Client: The target is a MoaD family protein from Halobacteria: MELELRYFAMIREAVGERTTTREFDSGTTVRDVLATLENDYPDLEGTLLADDGTIARSVTVLRNGTNVTHLERGATELADGDTLSITPPVTGG

The starting nanobody is: QVQLVESGGGLVQAGGSLRLSCAASGFTSSIYLMNWFRRAPGKEREFVAAIFVDFDEAFYTDSVQGRFTISRDHAKNTVSLQMNSLRPEDTAVYYCAAEVSSGGKVYLYWGQGTRVTVSA

Backbone model:
Amino acid sequence: MELELRYFAMIREAVGERTTTREFDSGTTVRDVLATLENDYPDLEGTLLADDGTIARSVTVLRNGTNVTHLERGATELADGDTLSITPPVTGG
Amino acid sequence: QVQLVESGGGLVQAGGSLRLSCAASGFTSSIYLMNWFRRAPGKEREFVAAIFVDFDEAFYTDSVQGRFTISRDHAKNTVSLQMNSLRPEDTAVYYCAAEVSSGGKVYLYWGQGTRVTVSA
């Protein structure tokens, strides 16, 4: 499946791009995507996931505009054509 | 010099509409999120709406969902808040705020505010 990943602030600086389009296997979760990014980008290592595998408190993830805290959090399964926004905490959210 | 300037506030009767605008100037770092906050008399400042600048993706506090629309005018480099079906409870000073990333940190800049009064 194909995902559009959107990066903001220091996450964008670490990736070097504002957006990427990437292929993932069927059944991929938000946690899986974040783990892949930590592996692929040295400046992200240890910043997106906490030690227990939950999303780091310093990171907000939106799936198609919905904060995943209102879904299954890191266990949220993704579908072909989904957009994932990875940002620092939003002040109002 | 970094500046956010709100405009469009005023007096309106309940059920009416207003459109607020926020002009951003002097920013050398990328703004990634533009916000509207409000402060009612005697209350703390509360979040109203925000928009991600690069993607025009917006979100709102529950009490304004479906009544307020935040949008960005790319041609004028402004952010607007269209406020419909106004209620007396929407009476507040409305502030524009910009969230900016620089040096691995997020900074929040505030405008001076514009007053909105909704009469019964």

Consultant: Every structure and binding effect I describe is a model's prediction, not a laboratory measurement.

Client: Numbering each chain sequentially, the first variant is D54E with E99G. The binder's Asp54, in CDR2, forms salt bridges with target Arg12 and Arg18, while its Glu99, in CDR3, hydrogen-bonds to target Thr91. Is the effect on affinity positive, negative, or null?

Consultant: Roughly null, as predicted, so the start remains the reference. Glu54 keeps both salt bridges but loses a backbone hydrogen bond to Arg18, and Gly99 makes no lasting contact. New contacts, including binder Asp62 with target His70, may compensate.

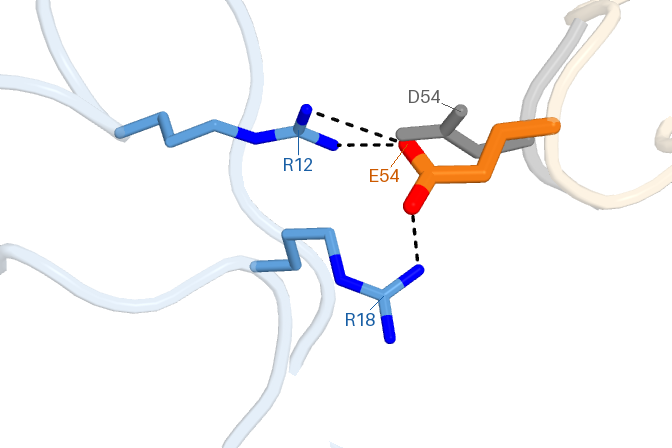
D54E beside target Arg12 and Arg18, with the old side chain gray, the new one orange and target residues blue. These views use one predicted model apiece and draw its polar contacts as dashes; the text goes by what most predictions agree on, which may be fewer bonds.

Client: Leu33 in CDR1 rests against target Val90, and Leu108 in CDR3 grazes target Thr91. Summarise the binding consequence of L33M with L108V.

Consultant: Enhanced predicted binding, making this the reference. Met33 still meets Val90, Val108 packs against Thr91, and the binder's framework residues Phe37 and Phe47 now reach Val90. A closer fit around the target's tail may explain it, though neither mutation can be credited separately.

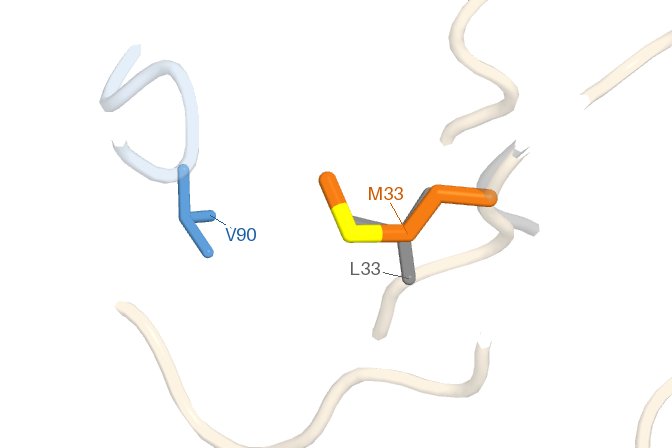
L33M beside target Val90.

Client: How would you categorise E99G alone, which removes the binder side chain that hydrogen-bonds to target Thr91?

Consultant: Affinity-reducing in the model. Gly99 offers no replacement, and binder Val108 also leaves Thr91. A looser hold on that threonine probably outweighs the packing gained elsewhere.

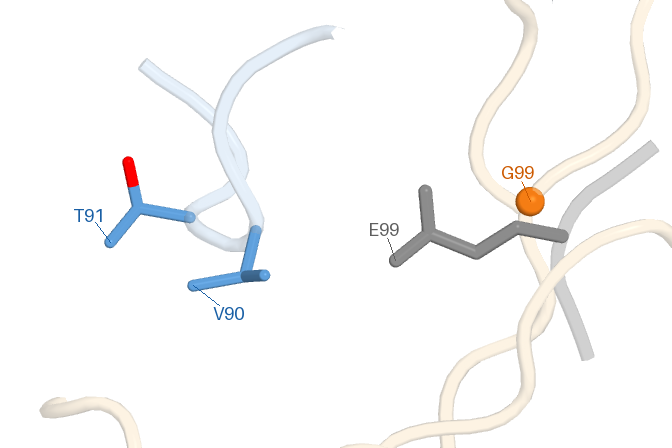
E99G beside target Val90 and Thr91.

Client: Now pair E99G with M33Q, where the binder's methionine touches target Val90. Which way does affinity move?

Consultant: The predicted effect is negative. Gln33 still touches Val90, but binder Phe47 and Phe59 lose it, and the hydrogen bonds to target Thr91 disappear. E99G is unfavorable alone, so glutamine's share is unclear.

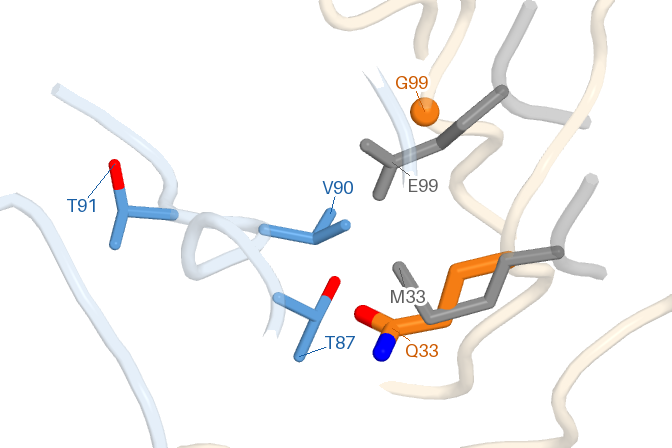
M33Q and E99G beside target Thr87, Val90 and Thr91.

Client: Binder Tyr32 lies against target Phe8 and Ala9, and binder Phe52 against target Phe8, Leu62 and Thr87. What do Y32V and F52Q together do to binding?

Consultant: Greatly reduced binding is expected, with no reliable placement from which to read contacts. Removing two rings around Phe8 plausibly strips away hydrophobic packing.

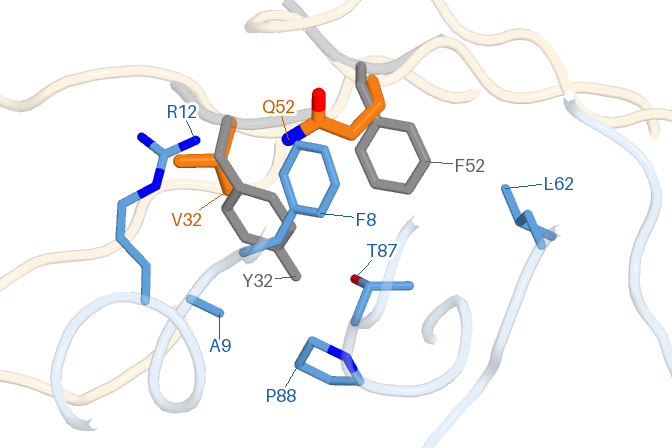
Y32V and F52Q laid onto the reference pose, near target Phe8, Ala9, Leu62 and Thr87.

Client: Phe59 in CDR2 covers target Leu62 and Val90. Is F59R affinity-enhancing, affinity-reducing, or affinity-neutral?

Consultant: Affinity-reducing, by prediction, and the binding geometry becomes uncertain. A charged arginine is probably a poor substitute for a ring against two nonpolar side chains.

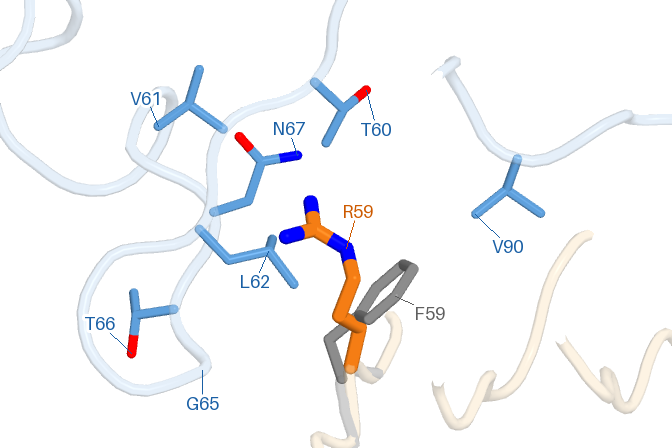
F59R laid onto the reference pose, near target residues including Leu62 and Val90.

Client: F52Y with E99V changes the binder's ring on target Phe8, Leu62 and Thr87, and its hydrogen-bonding partner for target Thr91. Positive, negative, or null?

Consultant: Strongly negative for predicted affinity, without a dependable pose. Valine's side chain cannot make glutamate's hydrogen bonds, and tyrosine's hydroxyl may be hard to bury, but their shares are unresolved.

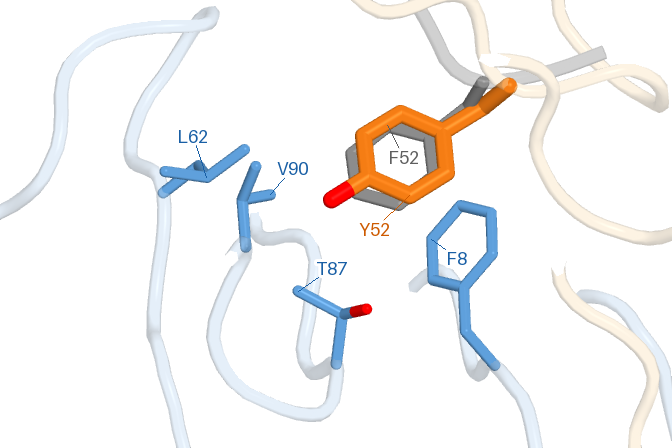
F52Y beside target Phe8, Leu62, Thr87 and Val90.

Client: Summarise F52I with D54Y, which replaces that same ring and the binder's aspartate facing target Arg12 and Arg18.

Consultant: Much weaker modelled binding, and no convincing complex. Tyrosine lacks the charge for salt bridges, while branched isoleucine may fill the ring's space poorly.

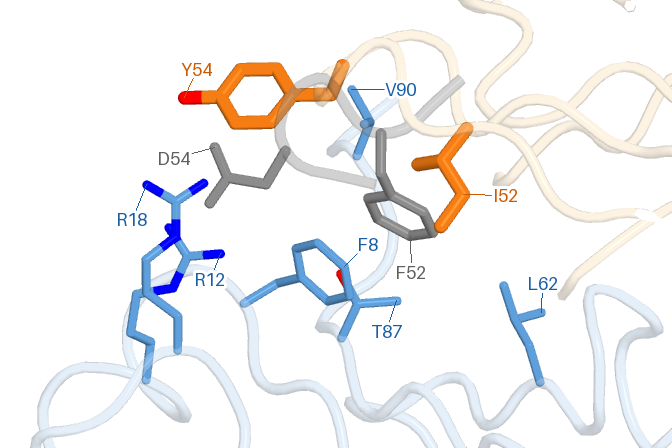
F52I and D54Y near target Phe8, Arg12, Arg18 and Leu62.

Client: Categorise D54T alone, at the binder position pairing with those two arginines.

Consultant: Sharply affinity-reducing in the prediction. The new contacts cannot be trusted, but this isolates position 54. Neutral threonine fares badly whereas the earlier glutamate variant holds level, suggesting that negative charge matters more than exact length.

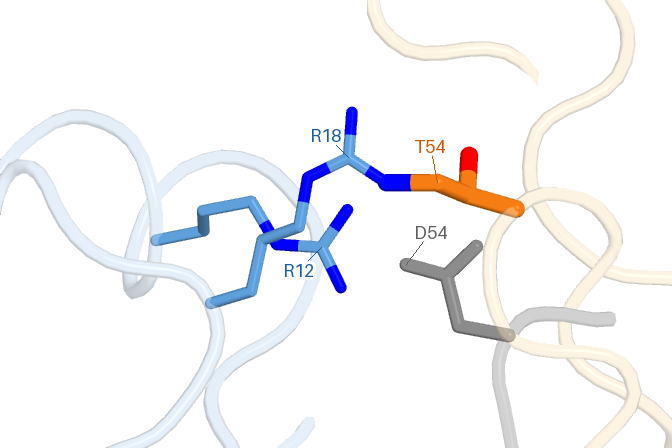
D54T beside target Arg12 and Arg18.

Client: Gly104 in CDR3 hydrogen-bonds through its backbone to target Glu13. What is the effect of G104H on affinity?

Consultant: Strongly negative, as computed, with no settled pose. Histidine could in principle keep a backbone bond, so that contact alone does not explain it. The loop may need glycine's small size or unusual backbone angles.

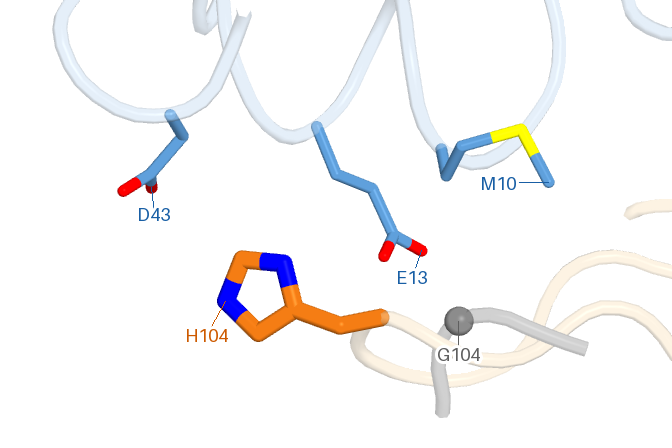
G104H beside target Met10, Glu13 and Asp43.

Client: Binder Val108 sits against target Thr91. What is the binding consequence of V108I?

Consultant: Reduced binding is predicted, and the placement is doubtful. The extra carbon may fit poorly here, although I have no dependable contacts to confirm that.

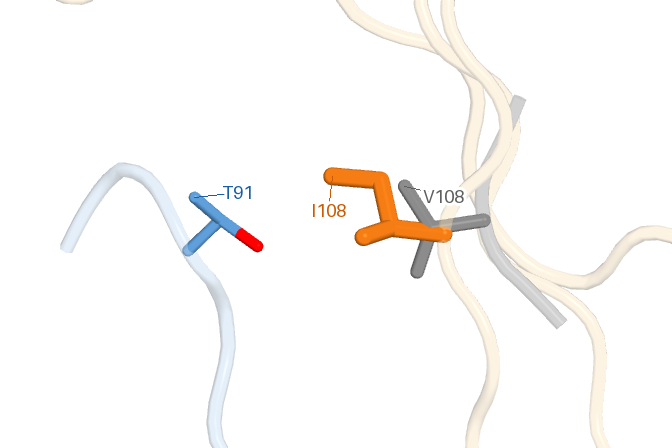
V108I beside target Thr91.

Client: Binder Tyr32 touches target Phe8 and Ala9. Glu57 in CDR2 forms a salt bridge with target Arg6 and hydrogen bonds with target Gly65 and Ser85. Which category fits Y32W with E57I?

Consultant: Strongly affinity-reducing, according to the model, which finds no credible arrangement. Isoleucine cannot sustain that polar network, and tryptophan may be too bulky. Either could be responsible.

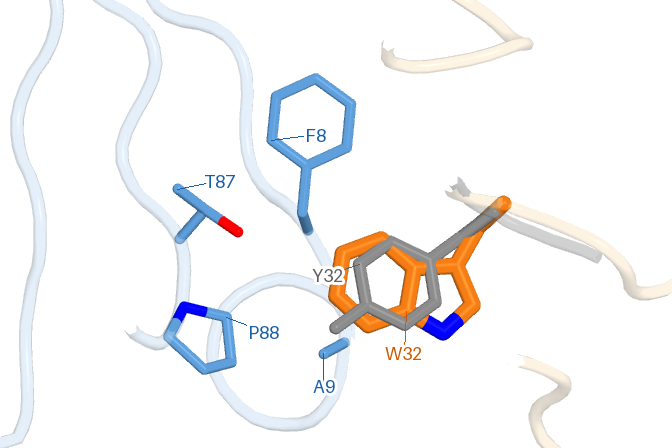
Y32W laid onto the reference pose, near target Phe8, Ala9, Thr87 and Pro88.

Client: Binder Met33 leans on target Val90. Is the effect of M33R positive, negative, or null?

Consultant: Strongly positive for predicted affinity, and this becomes the reference. Arg33 keeps the Val90 contact and adds hydrogen bonds to target Thr87 and the backbone of Pro88 and Pro89. Its long nonpolar stem probably preserves packing while its tip donates to oxygens that methionine could not satisfy. The gain comes even though binder Glu99 loses its hydrogen bonds to target Thr91.

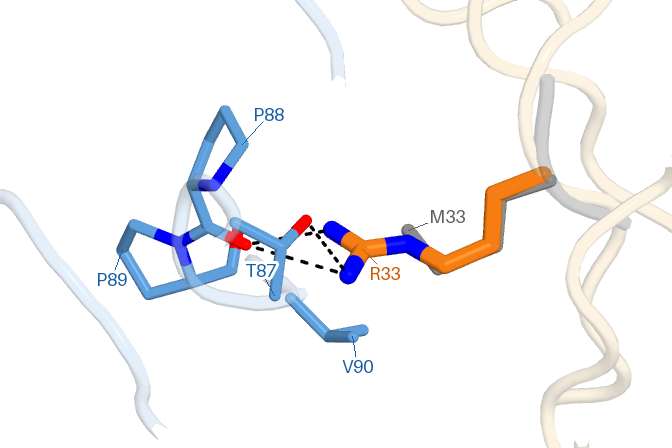
M33R beside target Thr87, Pro88, Pro89 and Val90.

Client: Binder Tyr32 now touches target Phe8, Ala9 and Pro88, and binder Asp54 still bridges target Arg12 and Arg18. Summarise Y32F with D54I.

Consultant: Greatly reduced predicted binding, with the docking unresolved. Losing the acid is the likelier cause, given D54T, but a cost from removing tyrosine's hydroxyl cannot be excluded.

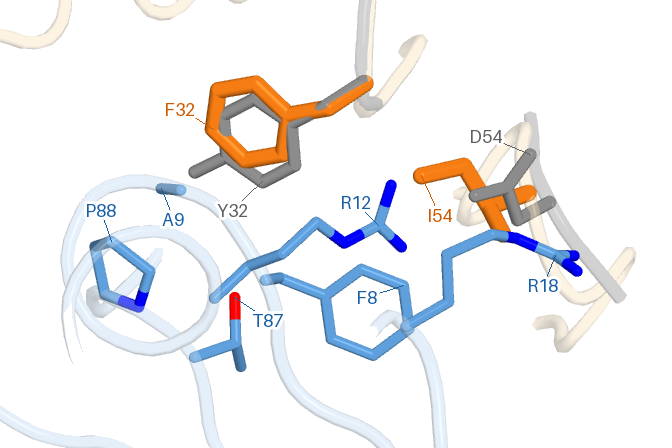
Y32F and D54I laid onto the reference pose, near target Phe8, Ala9, Arg12, Arg18 and Pro88.

Client: Binder Arg33 engages the target from Thr87 to Val90, and Phe55 in CDR2 contacts target Arg6, Phe8 and Arg18. Categorise R33W with F55Y.

Consultant: Expected to be heavily affinity-reducing, and no trustworthy pose emerges. Tryptophan cannot reproduce arginine's fan of hydrogen bonds, which may be explanation enough. The effect of Tyr55 alone is unknown.

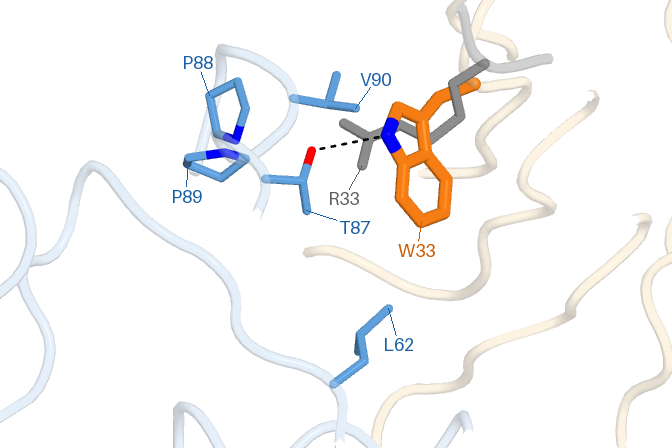
R33W near target Thr87, Pro88, Pro89 and Val90.

Client: Binder Phe52 still meets target Phe8, Leu62 and Thr87. Does F52L raise affinity, lower it, or leave it alone?

Consultant: The predicted effect is about null, so the reference keeps phenylalanine. Leu52 retains only Phe8, while binder Glu57 regains contact with target Gly65. Hydrophobic contact with Phe8 may suffice without a ring, at least with Arg33 present.

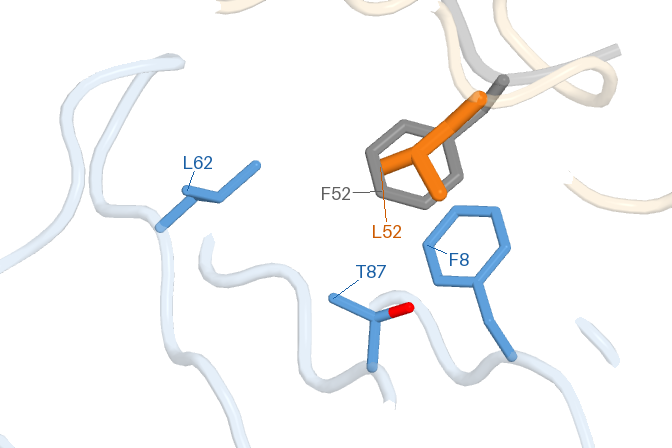
F52L beside target Phe8, Leu62 and Thr87.

Client: Which design comes out best overall?

Consultant: The one carrying L33R and L108V relative to the start. It is predicted to bind far better, with moderate confidence in its interface: QVQLVESGGGLVQAGGSLRLSCAASGFTSSIYRMNWFRRAPGKEREFVAAIFVDFDEAFYTDSVQGRFTISRDHAKNTVSLQMNSLRPEDTAVYYCAAEVSSGGKVYVYWGQGTRVTVSA

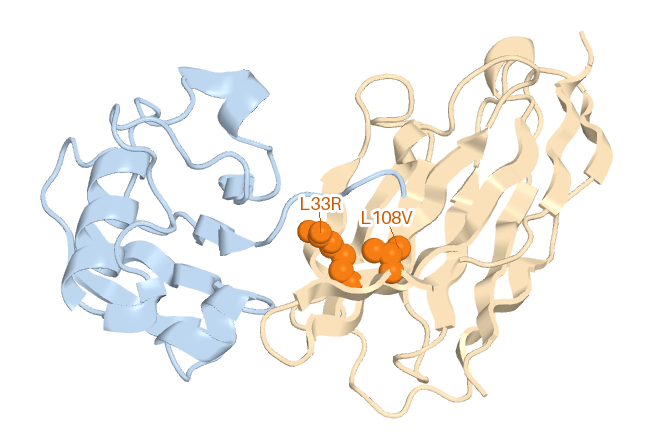
The final complex, with the target pale blue, the binder pale orange and the side chains changed by L33R and L108V as orange spheres.

Client: What does this target want from a binder?

Consultant: The predictions favor arginine at binder position 33, hydrogen-bonding along target Thr87 to Pro89. They favor acids facing the target's arginines: one at 54 for Arg12 and Arg18 and, less certainly, Glu57 for Arg6. Binder Tyr32, Phe52 and Phe55 surround target Phe8, with leucine tolerated at 52, while binder Phe37, Phe47 and Phe59 cover target Val90.

On the binder, they argue against removing the charge at 54, putting arginine at 59, or enlarging Gly104 or Val108. Glu99 helps alongside Met33, but its value alongside Arg33 is untested. Overall, they favor keeping Phe8 and Val90 covered by hydrophobic side chains, with complementary charges and hydrogen bonds around them.